# Side-chain replacements in a nanobody against a coil-containing protein

The target was a coil-containing protein from Pseudomonadota, or possibly one domain of it. Its site was a largely helical surface that mixed acidic side chains with hydrophobic patches.

Target sequence: MDERLQKQRAVTEKLILEAASKIEGSTGFTEHKEFIVRNELGLALDALADYGKHCEVNADYWHLLKKAAEVMGLKEQVKEFRRKRQLARASAIQPGIQPDEPASGGSAG

Starting nanobody: DVQLVESGGGLVQPGGSLRLSCAASESTFSSYNRAWYRQGPGEQRELVAVIRSSGSTYYADSVKGRFTISRDNAKNMVYLLMSNLRPEDTAVYYCNRLFFGPWGQGTQVTVSS

Backbone model:
Amino acid sequence: MDERLQKQRAVTEKLILEAASKIEGSTGFTEHKEFIVRNELGLALDALADYGKHCEVNADYWHLLKKAAEVMGLKEQVKEFRRKRQLARASAIQPGIQPDEPASGGSAG
Amino acid sequence: DVQLVESGGGLVQPGGSLRLSCAASESTFSSYNRAWYRQGPGEQRELVAVIRSSGSTYYADSVKGRFTISRDNAKNMVYLLMSNLRPEDTAVYYCNRLFFGPWGQGTQVTVSS
């Protein structure tokens, strides 16, 4: 593997880890770390994309995945993540839904 | 709400074949990448094969050329056709999304002469 490919992998890994940091503390998101350890960055990207389909994530998350897909030359995924980013931006401005503190983790005391 | 029911496992001799099936109950079946995993005795669960929502596939090196993953979005089914089975393929096989969720009971595959 030449030096250019090593740099591409390092950039991709950094982007993937940054995206993963936005969902830090999510139960069971250890698969992306396993994939990275096994040099399966494409599968790590796929797993992060599935997470974003399952749980609410913001546009910055999809932007990082899009950049990783660009570095990896994954044209169809770039298109998909761009679309997901735009949808996430639209959802963030949806009226009538407010981040509220009422019952999440609140004690009965 | 996701329920996953794996089936099709059994005892087979080396060189034999089995077809595993996975029924998923979620209404967004077609939008997720789907995967088969396996866990051998005393081992960590490992990824075996992926079929993406696009239809493209991935296979672990240990099974490439012997296993075929497929999906039927109309029936919410994922399949794993296993050919030329080896004793090291002995494991409980699970289907799930590529990003994990609740696991089903799995289906046992035992390859023994």

Residues are numbered sequentially along each chain, not by an antibody scheme. Every structure and binding effect described here was computed, not measured.

At the start, the nanobody's CDR1 lay against target Asp50, Lys53 and His54. CDR2 reached Glu40, Leu43 and Asp46, while CDR3 covered a patch including Phe29, Phe35 and Ala47. Each mutant was made from the best design so far, the incumbent, and compared with it. All replacements were in the nanobody.

## Tyr58→Asn and Arg97→Leu

Computed against the incumbent, this mutant was negative for binding. Tyr58 in CDR2 had touched target Leu43 and hydrogen-bonded to Glu40, while Arg97 in CDR3 had hydrogen-bonded to target His54. Asparagine is shorter than tyrosine, and leucine's side chain cannot hydrogen-bond, so either could have been responsible. No reliable pose emerged, and both were dropped.

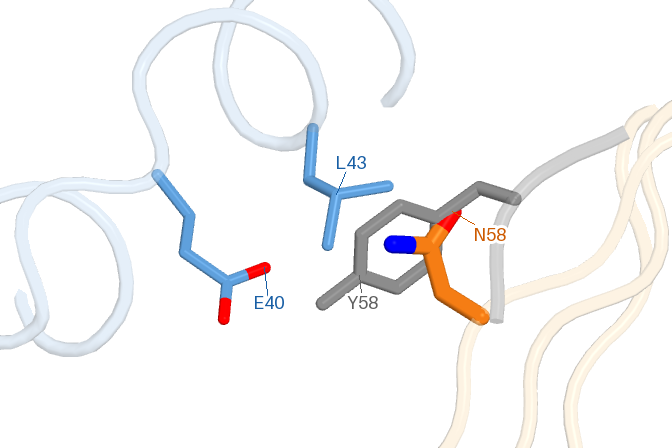
Tyr58→Asn beside target Glu40 and Leu43, with the old side chain gray, the new one orange and target residues blue. Only one of the repeated predictions is pictured each time, with dashes for its possible hydrogen bonds; the text counts only contacts that most of the models share.

## Ser53→Lys and Phe99→Met

According to the prediction, this mutant bound far worse, and it was discarded. Ser53 in CDR2 had grazed target Lys53, where another lysine might be repelled. Phe99 in CDR3 had rested against target Phe29, Ala47, Asp50 and Tyr51, which flexible methionine might fit less well. Without a dependable pose, neither explanation could be checked.

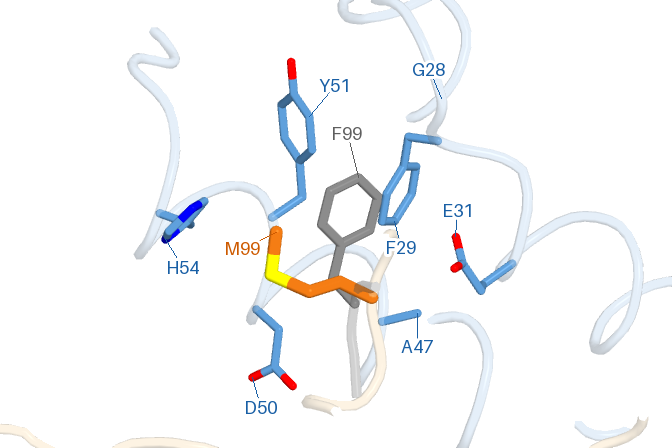
Phe99→Met with target Phe29, Ala47, Asp50 and Tyr51.

## Tyr32→Phe, Phe99→Leu and Phe100→Arg

The model indicated that these replacements likely enhanced binding, and the mutant became the incumbent. Phe32 in CDR1 kept tyrosine's contacts with target Asp50, Lys53 and His54. Leu99 remained against the target's aromatic patch, exchanging Ala47 for His54.

In CDR3, Phe100 had lain against target Glu31. Arg100 also reached Gly28 and Thr30 and formed a salt bridge with Glu34. A positive charge plausibly suited this acidic corner, although no single replacement could be credited.

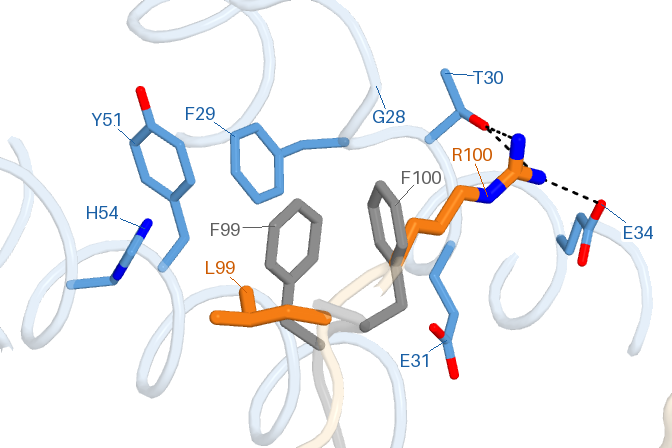
Phe99→Leu and Phe100→Arg near target Phe29, Glu31, Glu34 and His54, with the old binder laid onto the new pose.

## Phe32→Ser

When serine was modelled here, it appeared to impair binding severely, and phenylalanine stayed. The ring had spanned target Asp50, Lys53 and His54. A small polar side chain probably could not cover that surface, and the mutant found no convincing pose.

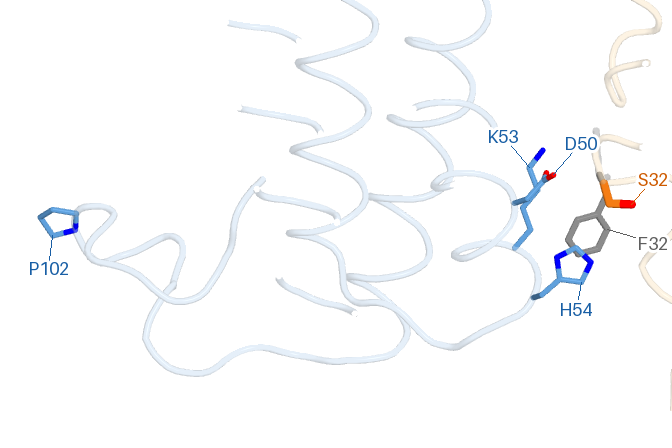
Phe32→Ser with target Asp50, Lys53 and His54.

## Leu98→Ile

Relative to the incumbent, isoleucine was computed to be positive for binding and was carried forward. This CDR3 residue still touched target Asp46 and Ala47, but gave up Phe35 and a backbone hydrogen bond to Asp50.

Elsewhere, the backbones of Leu99 and Arg100 gained hydrogen bonds to target Asp50 and Glu31 respectively, and Ser53 gained one to target Lys53. Some packing at target Thr30 and Glu31 was lost. Isoleucine branches nearer the backbone, which may have seated the loop more favorably.

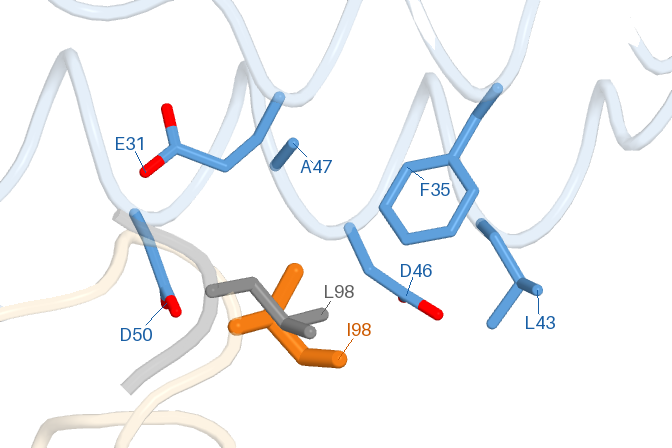
Leu98→Ile with target Phe35, Asp46, Ala47 and Asp50.

## Asn33→Tyr

This mutant was predicted to bind far worse and was rejected. Asn33 in CDR1 had hydrogen-bonded to the backbone of target Asp46 and, through both side chain and backbone, to Asp50. A bulky ring was unlikely to reproduce the compact amide's geometry, and no trustworthy pose was obtained.

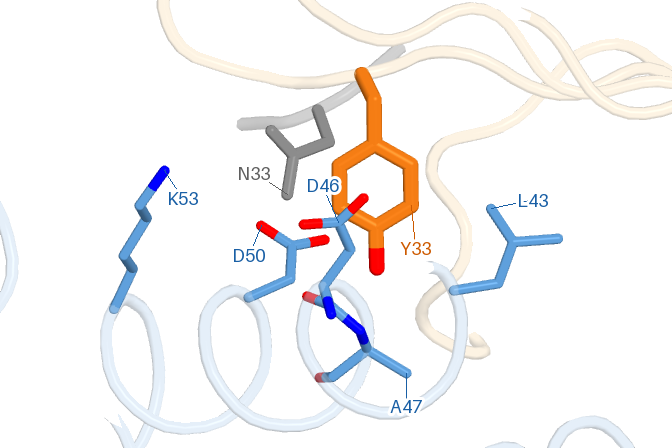
Asn33→Tyr with target Asp46, Ala47 and Asp50.

## Phe32→Tyr and Asn33→Asp

By the model's account, this pair likely diminished binding greatly, and neither was kept. The pose was unresolved. Tyr32 had made the same contacts as phenylalanine in the starting design, so suspicion fell more on Asp33. It replaced a hydrogen-bond donor with a negative charge beside target Asp46 and Asp50.

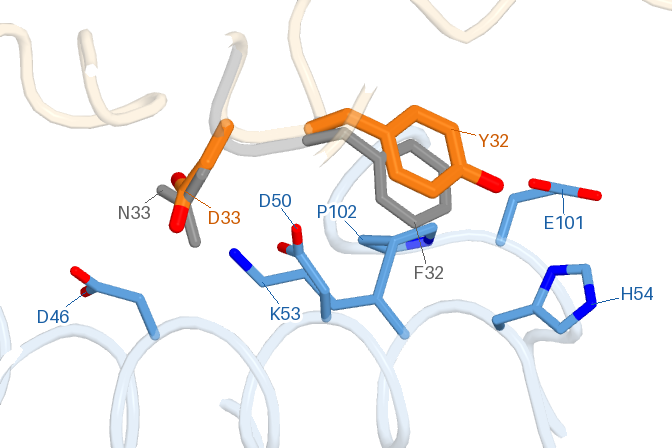
Phe32→Tyr and Asn33→Asp near target Asp46, Asp50, Lys53 and His54, with the mutant laid onto the earlier design's pose.

## Arg100→Asn

Modelled asparagine appeared to impair binding severely, so arginine remained. In the incumbent, Arg100 formed salt bridges with both target Glu31 and Glu34. The mutant could not be placed reliably, but short, neutral asparagine presumably lacked the reach and charge to engage them.

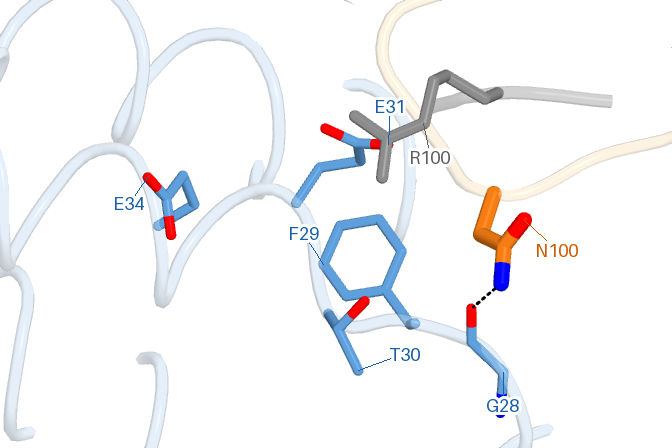
Arg100→Asn with target Glu31 and Glu34.

## Phe32→Leu

Against the incumbent, leucine was computed to be strongly negative for binding and was set aside. It still touched target Asp50, Lys53 and His54. Nanobody Ile98 gained contact with target Phe35, while Leu99 lost its backbone hydrogen bond to Asp50. These small shifts hardly explained so large a decline, although a flat ring may have fitted more closely.

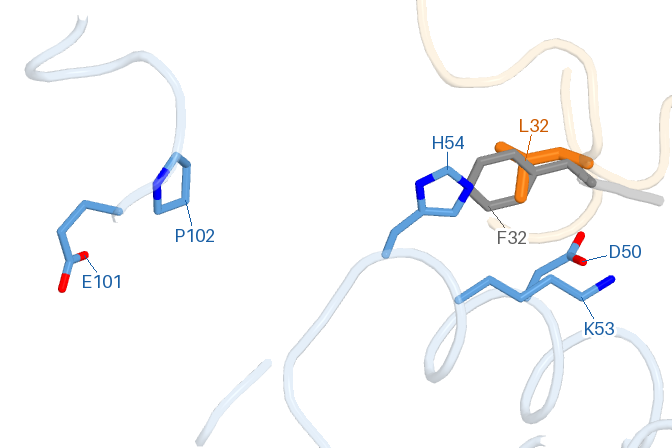
Phe32→Leu with target Asp50, Lys53 and His54.

## Phe32→Ile

The prediction had this mutant binding far worse, and Phe32 was retained. No credible pose emerged. Isoleucine, like leucine, is hydrophobic but not aromatic, which suggested that the surface at target Asp50, Lys53 and His54 favored a ring's shape over hydrophobicity alone.

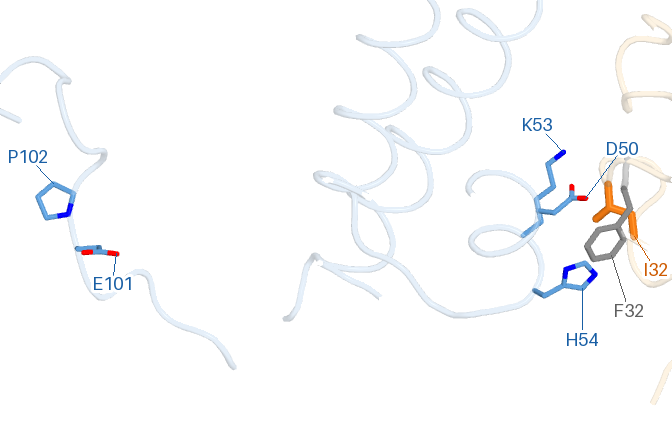
Phe32→Ile with target Asp50, Lys53 and His54.

## Phe32→Tyr and Asn33→Met

Judging from the model, these replacements likely diminished binding greatly, and both were discarded. Met33 lay against target Asp46, Ala47 and Asp50, but hydrogen-bonded only through its backbone. The pose shifted: Tyr32 retained only target His54, and Ser31 and Ser53 lost their bonds to target Lys53. New CDR3 packing at target Ala47 and Cys55 apparently did not compensate. Loss of the Asn33 amide was a plausible cause, though it was not isolated.

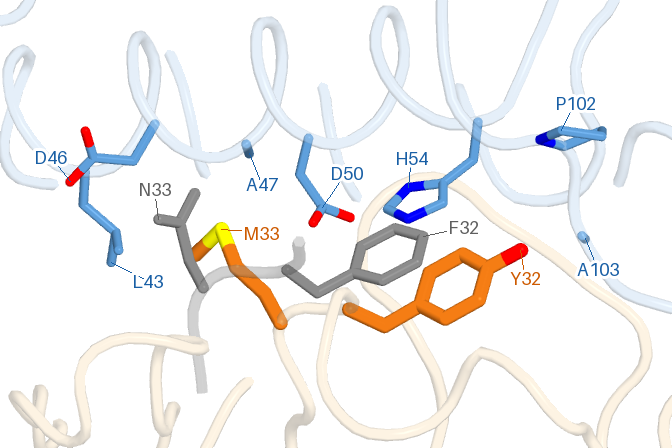
Asn33→Met and Phe32→Tyr with target Asp46, Ala47, Asp50 and His54.

## Ser31→Glu and Tyr58→Trp

Modelled together, these replacements appeared to enhance binding, giving a new incumbent. Nanobody Glu31 in CDR1 kept serine's backbone hydrogen bond to target Lys53. Trp58 leaned on target Leu43, as tyrosine had. The unchanged contacts did not explain the gain. The larger ring may have covered the leucine better, or the added negative charge may have complemented the lysine.

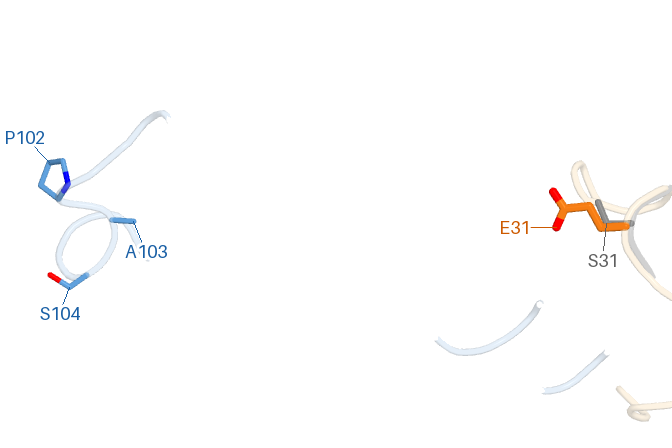
Ser31→Glu with target Pro102, Ala103 and Ser104.

## Ser54→Ala and Leu99→Arg

Computed against the incumbent, this pair was strongly negative for binding and was dropped. Ala54 in CDR2 only brushed target Glu76, against which serine had rested. Arg99 abandoned leucine's contacts with target Phe29, Asp50 and His54 and merely grazed target Glu31. That glutamate gained a hydrogen bond from nanobody Tyr37 but lost its salt bridge to Arg100. A charged residue in a hydrophobic seat was the likelier, though unproven, cause.

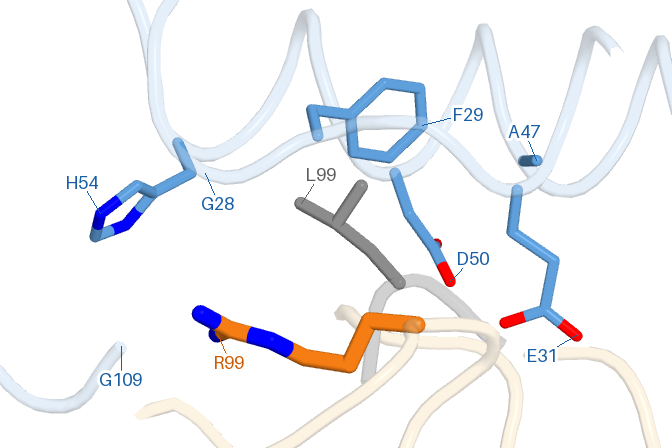
Leu99→Arg with target Phe29, Glu31, Asp50 and His54.

## Ser54→Asp

According to the prediction, this mutant bound about as well as the incumbent, which stayed. Aspartate touched target Glu76 just as serine had. The like charges brought no evident penalty, perhaps because this edge of the interface was open to solvent.

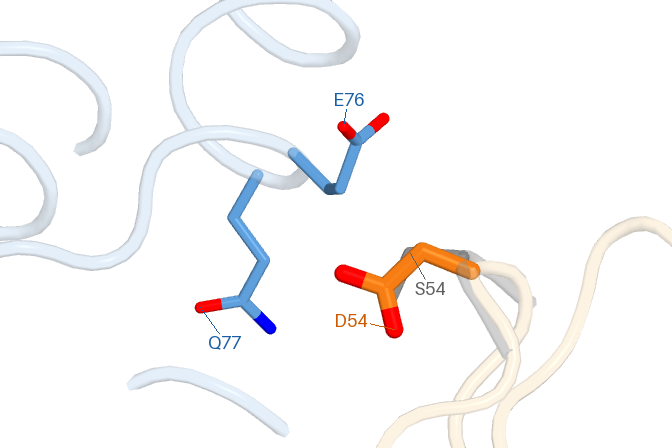
Ser54→Asp with target Glu76 and Gln77.

## Leu99→His

The model suggested that histidine likely diminished binding greatly, and leucine was kept. His99 touched target Phe29, Asp50 and Tyr51, but lost His54 and the backbone hydrogen bond to Asp50. Trp58 gained a hydrogen bond to target Glu40, yet Arg100 lost its salt bridge to Glu34 and Ser53 its bond to Lys53. Since phenylalanine had occupied this position earlier, polarity seemed a likelier problem than ring size.

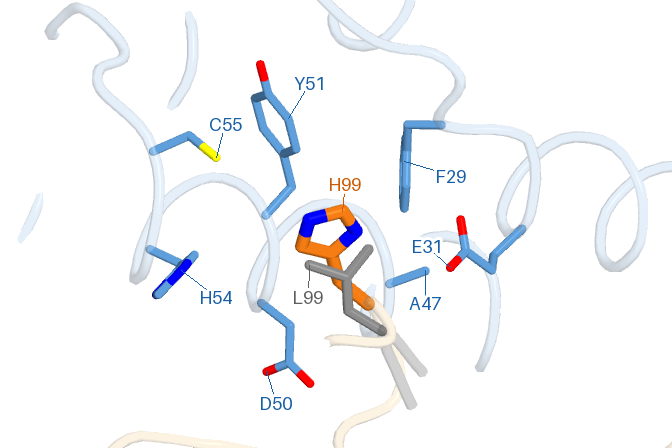
Leu99→His with target Phe29, Asp50, Tyr51 and His54.

## Ser53→Leu and Ser54→Glu

In the model, this pair appeared to impair binding, and it was not adopted. Ser53 had hydrogen-bonded to target Lys53 and Glu80, whereas leucine only skimmed the lysine. Glu54 stayed against target Glu76. Trp58 gained target Glu40 and Ile98 gained Phe35, but Leu99 lost its bond to Asp50 and framework Leu47 left Leu43. Because aspartate had been tolerated at position 54, the missing Ser53 hydroxyl was the more probable cause.

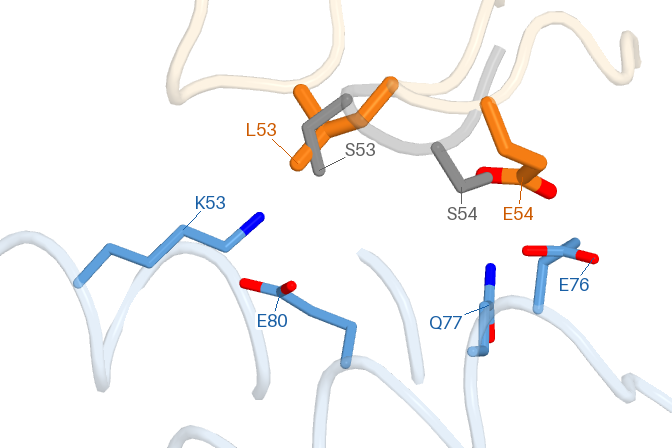
Ser53→Leu and Ser54→Glu with target Lys53, Glu76 and Glu80.

## Glu31→Asp and Arg52→Gln

Compared with the incumbent, this mutant was computed to be strongly negative for binding and was rejected. No dependable pose resulted. Nanobody Glu31 had bonded to target Lys53 through its backbone, which aspartate could also offer. Arg52 in CDR2 had formed a salt bridge with target Asp46, which neutral glutamine could not. That loss was the more plausible explanation, though it was not tested alone.

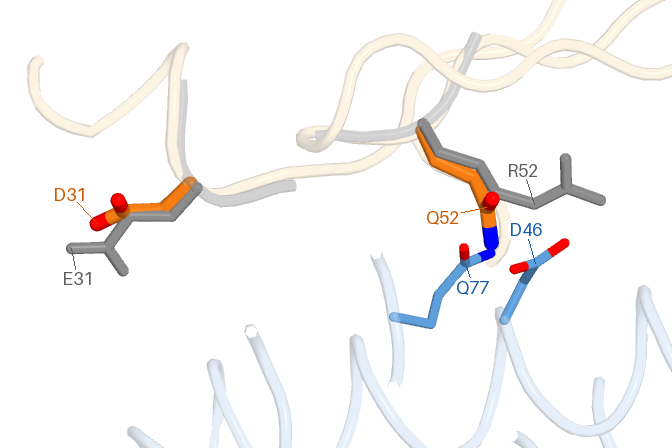
Arg52→Gln and Glu31→Asp with target Asp46 and Gln77, the mutant laid onto the earlier design's pose.

## The resulting design

The best design carried Ser31→Glu, Tyr32→Phe, Tyr58→Trp, Leu98→Ile, Phe99→Leu and Phe100→Arg. It was predicted to bind far better than the starting nanobody, with moderate confidence in its interface.

Final nanobody: DVQLVESGGGLVQPGGSLRLSCAASESTFSEFNRAWYRQGPGEQRELVAVIRSSGSTWYADSVKGRFTISRDNAKNMVYLLMSNLRPEDTAVYYCNRILRGPWGQGTQVTVSS

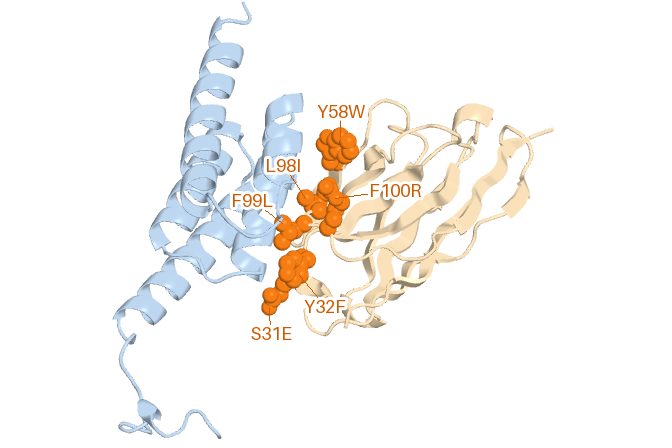
The final complex, with the target pale blue, the nanobody pale orange and side chains that differ from the start as orange spheres.

## What the target favored in a binder

The predictions favored an interface centered on target Asp50, with nanobody Asn33 supplying a compact, neutral amide and Phe32 laying a ring across Asp50, Lys53 and His54. Arg100 met the target's Glu31 and Glu34, and Arg52 met its Asp46, so both positions appeared to need a long, positive side chain.

Hydrophobic residues were favored in between: Ile98 over target Ala47, Leu99 against Phe29, and Trp58 with framework Leu47 at Leu43. The small hydroxyl of Ser53 suited target Lys53 and Glu80. Position 54 tolerated aspartate, and Glu31 was favored only in company with Trp58.

The predictions argued most directly against small or aliphatic residues at 32, tyrosine at 33, histidine at 99 and asparagine at 100. On weaker evidence from combined replacements, they also disfavored aspartate or methionine at 33, loss of charge at 52, large residues at 53 and arginine at 99.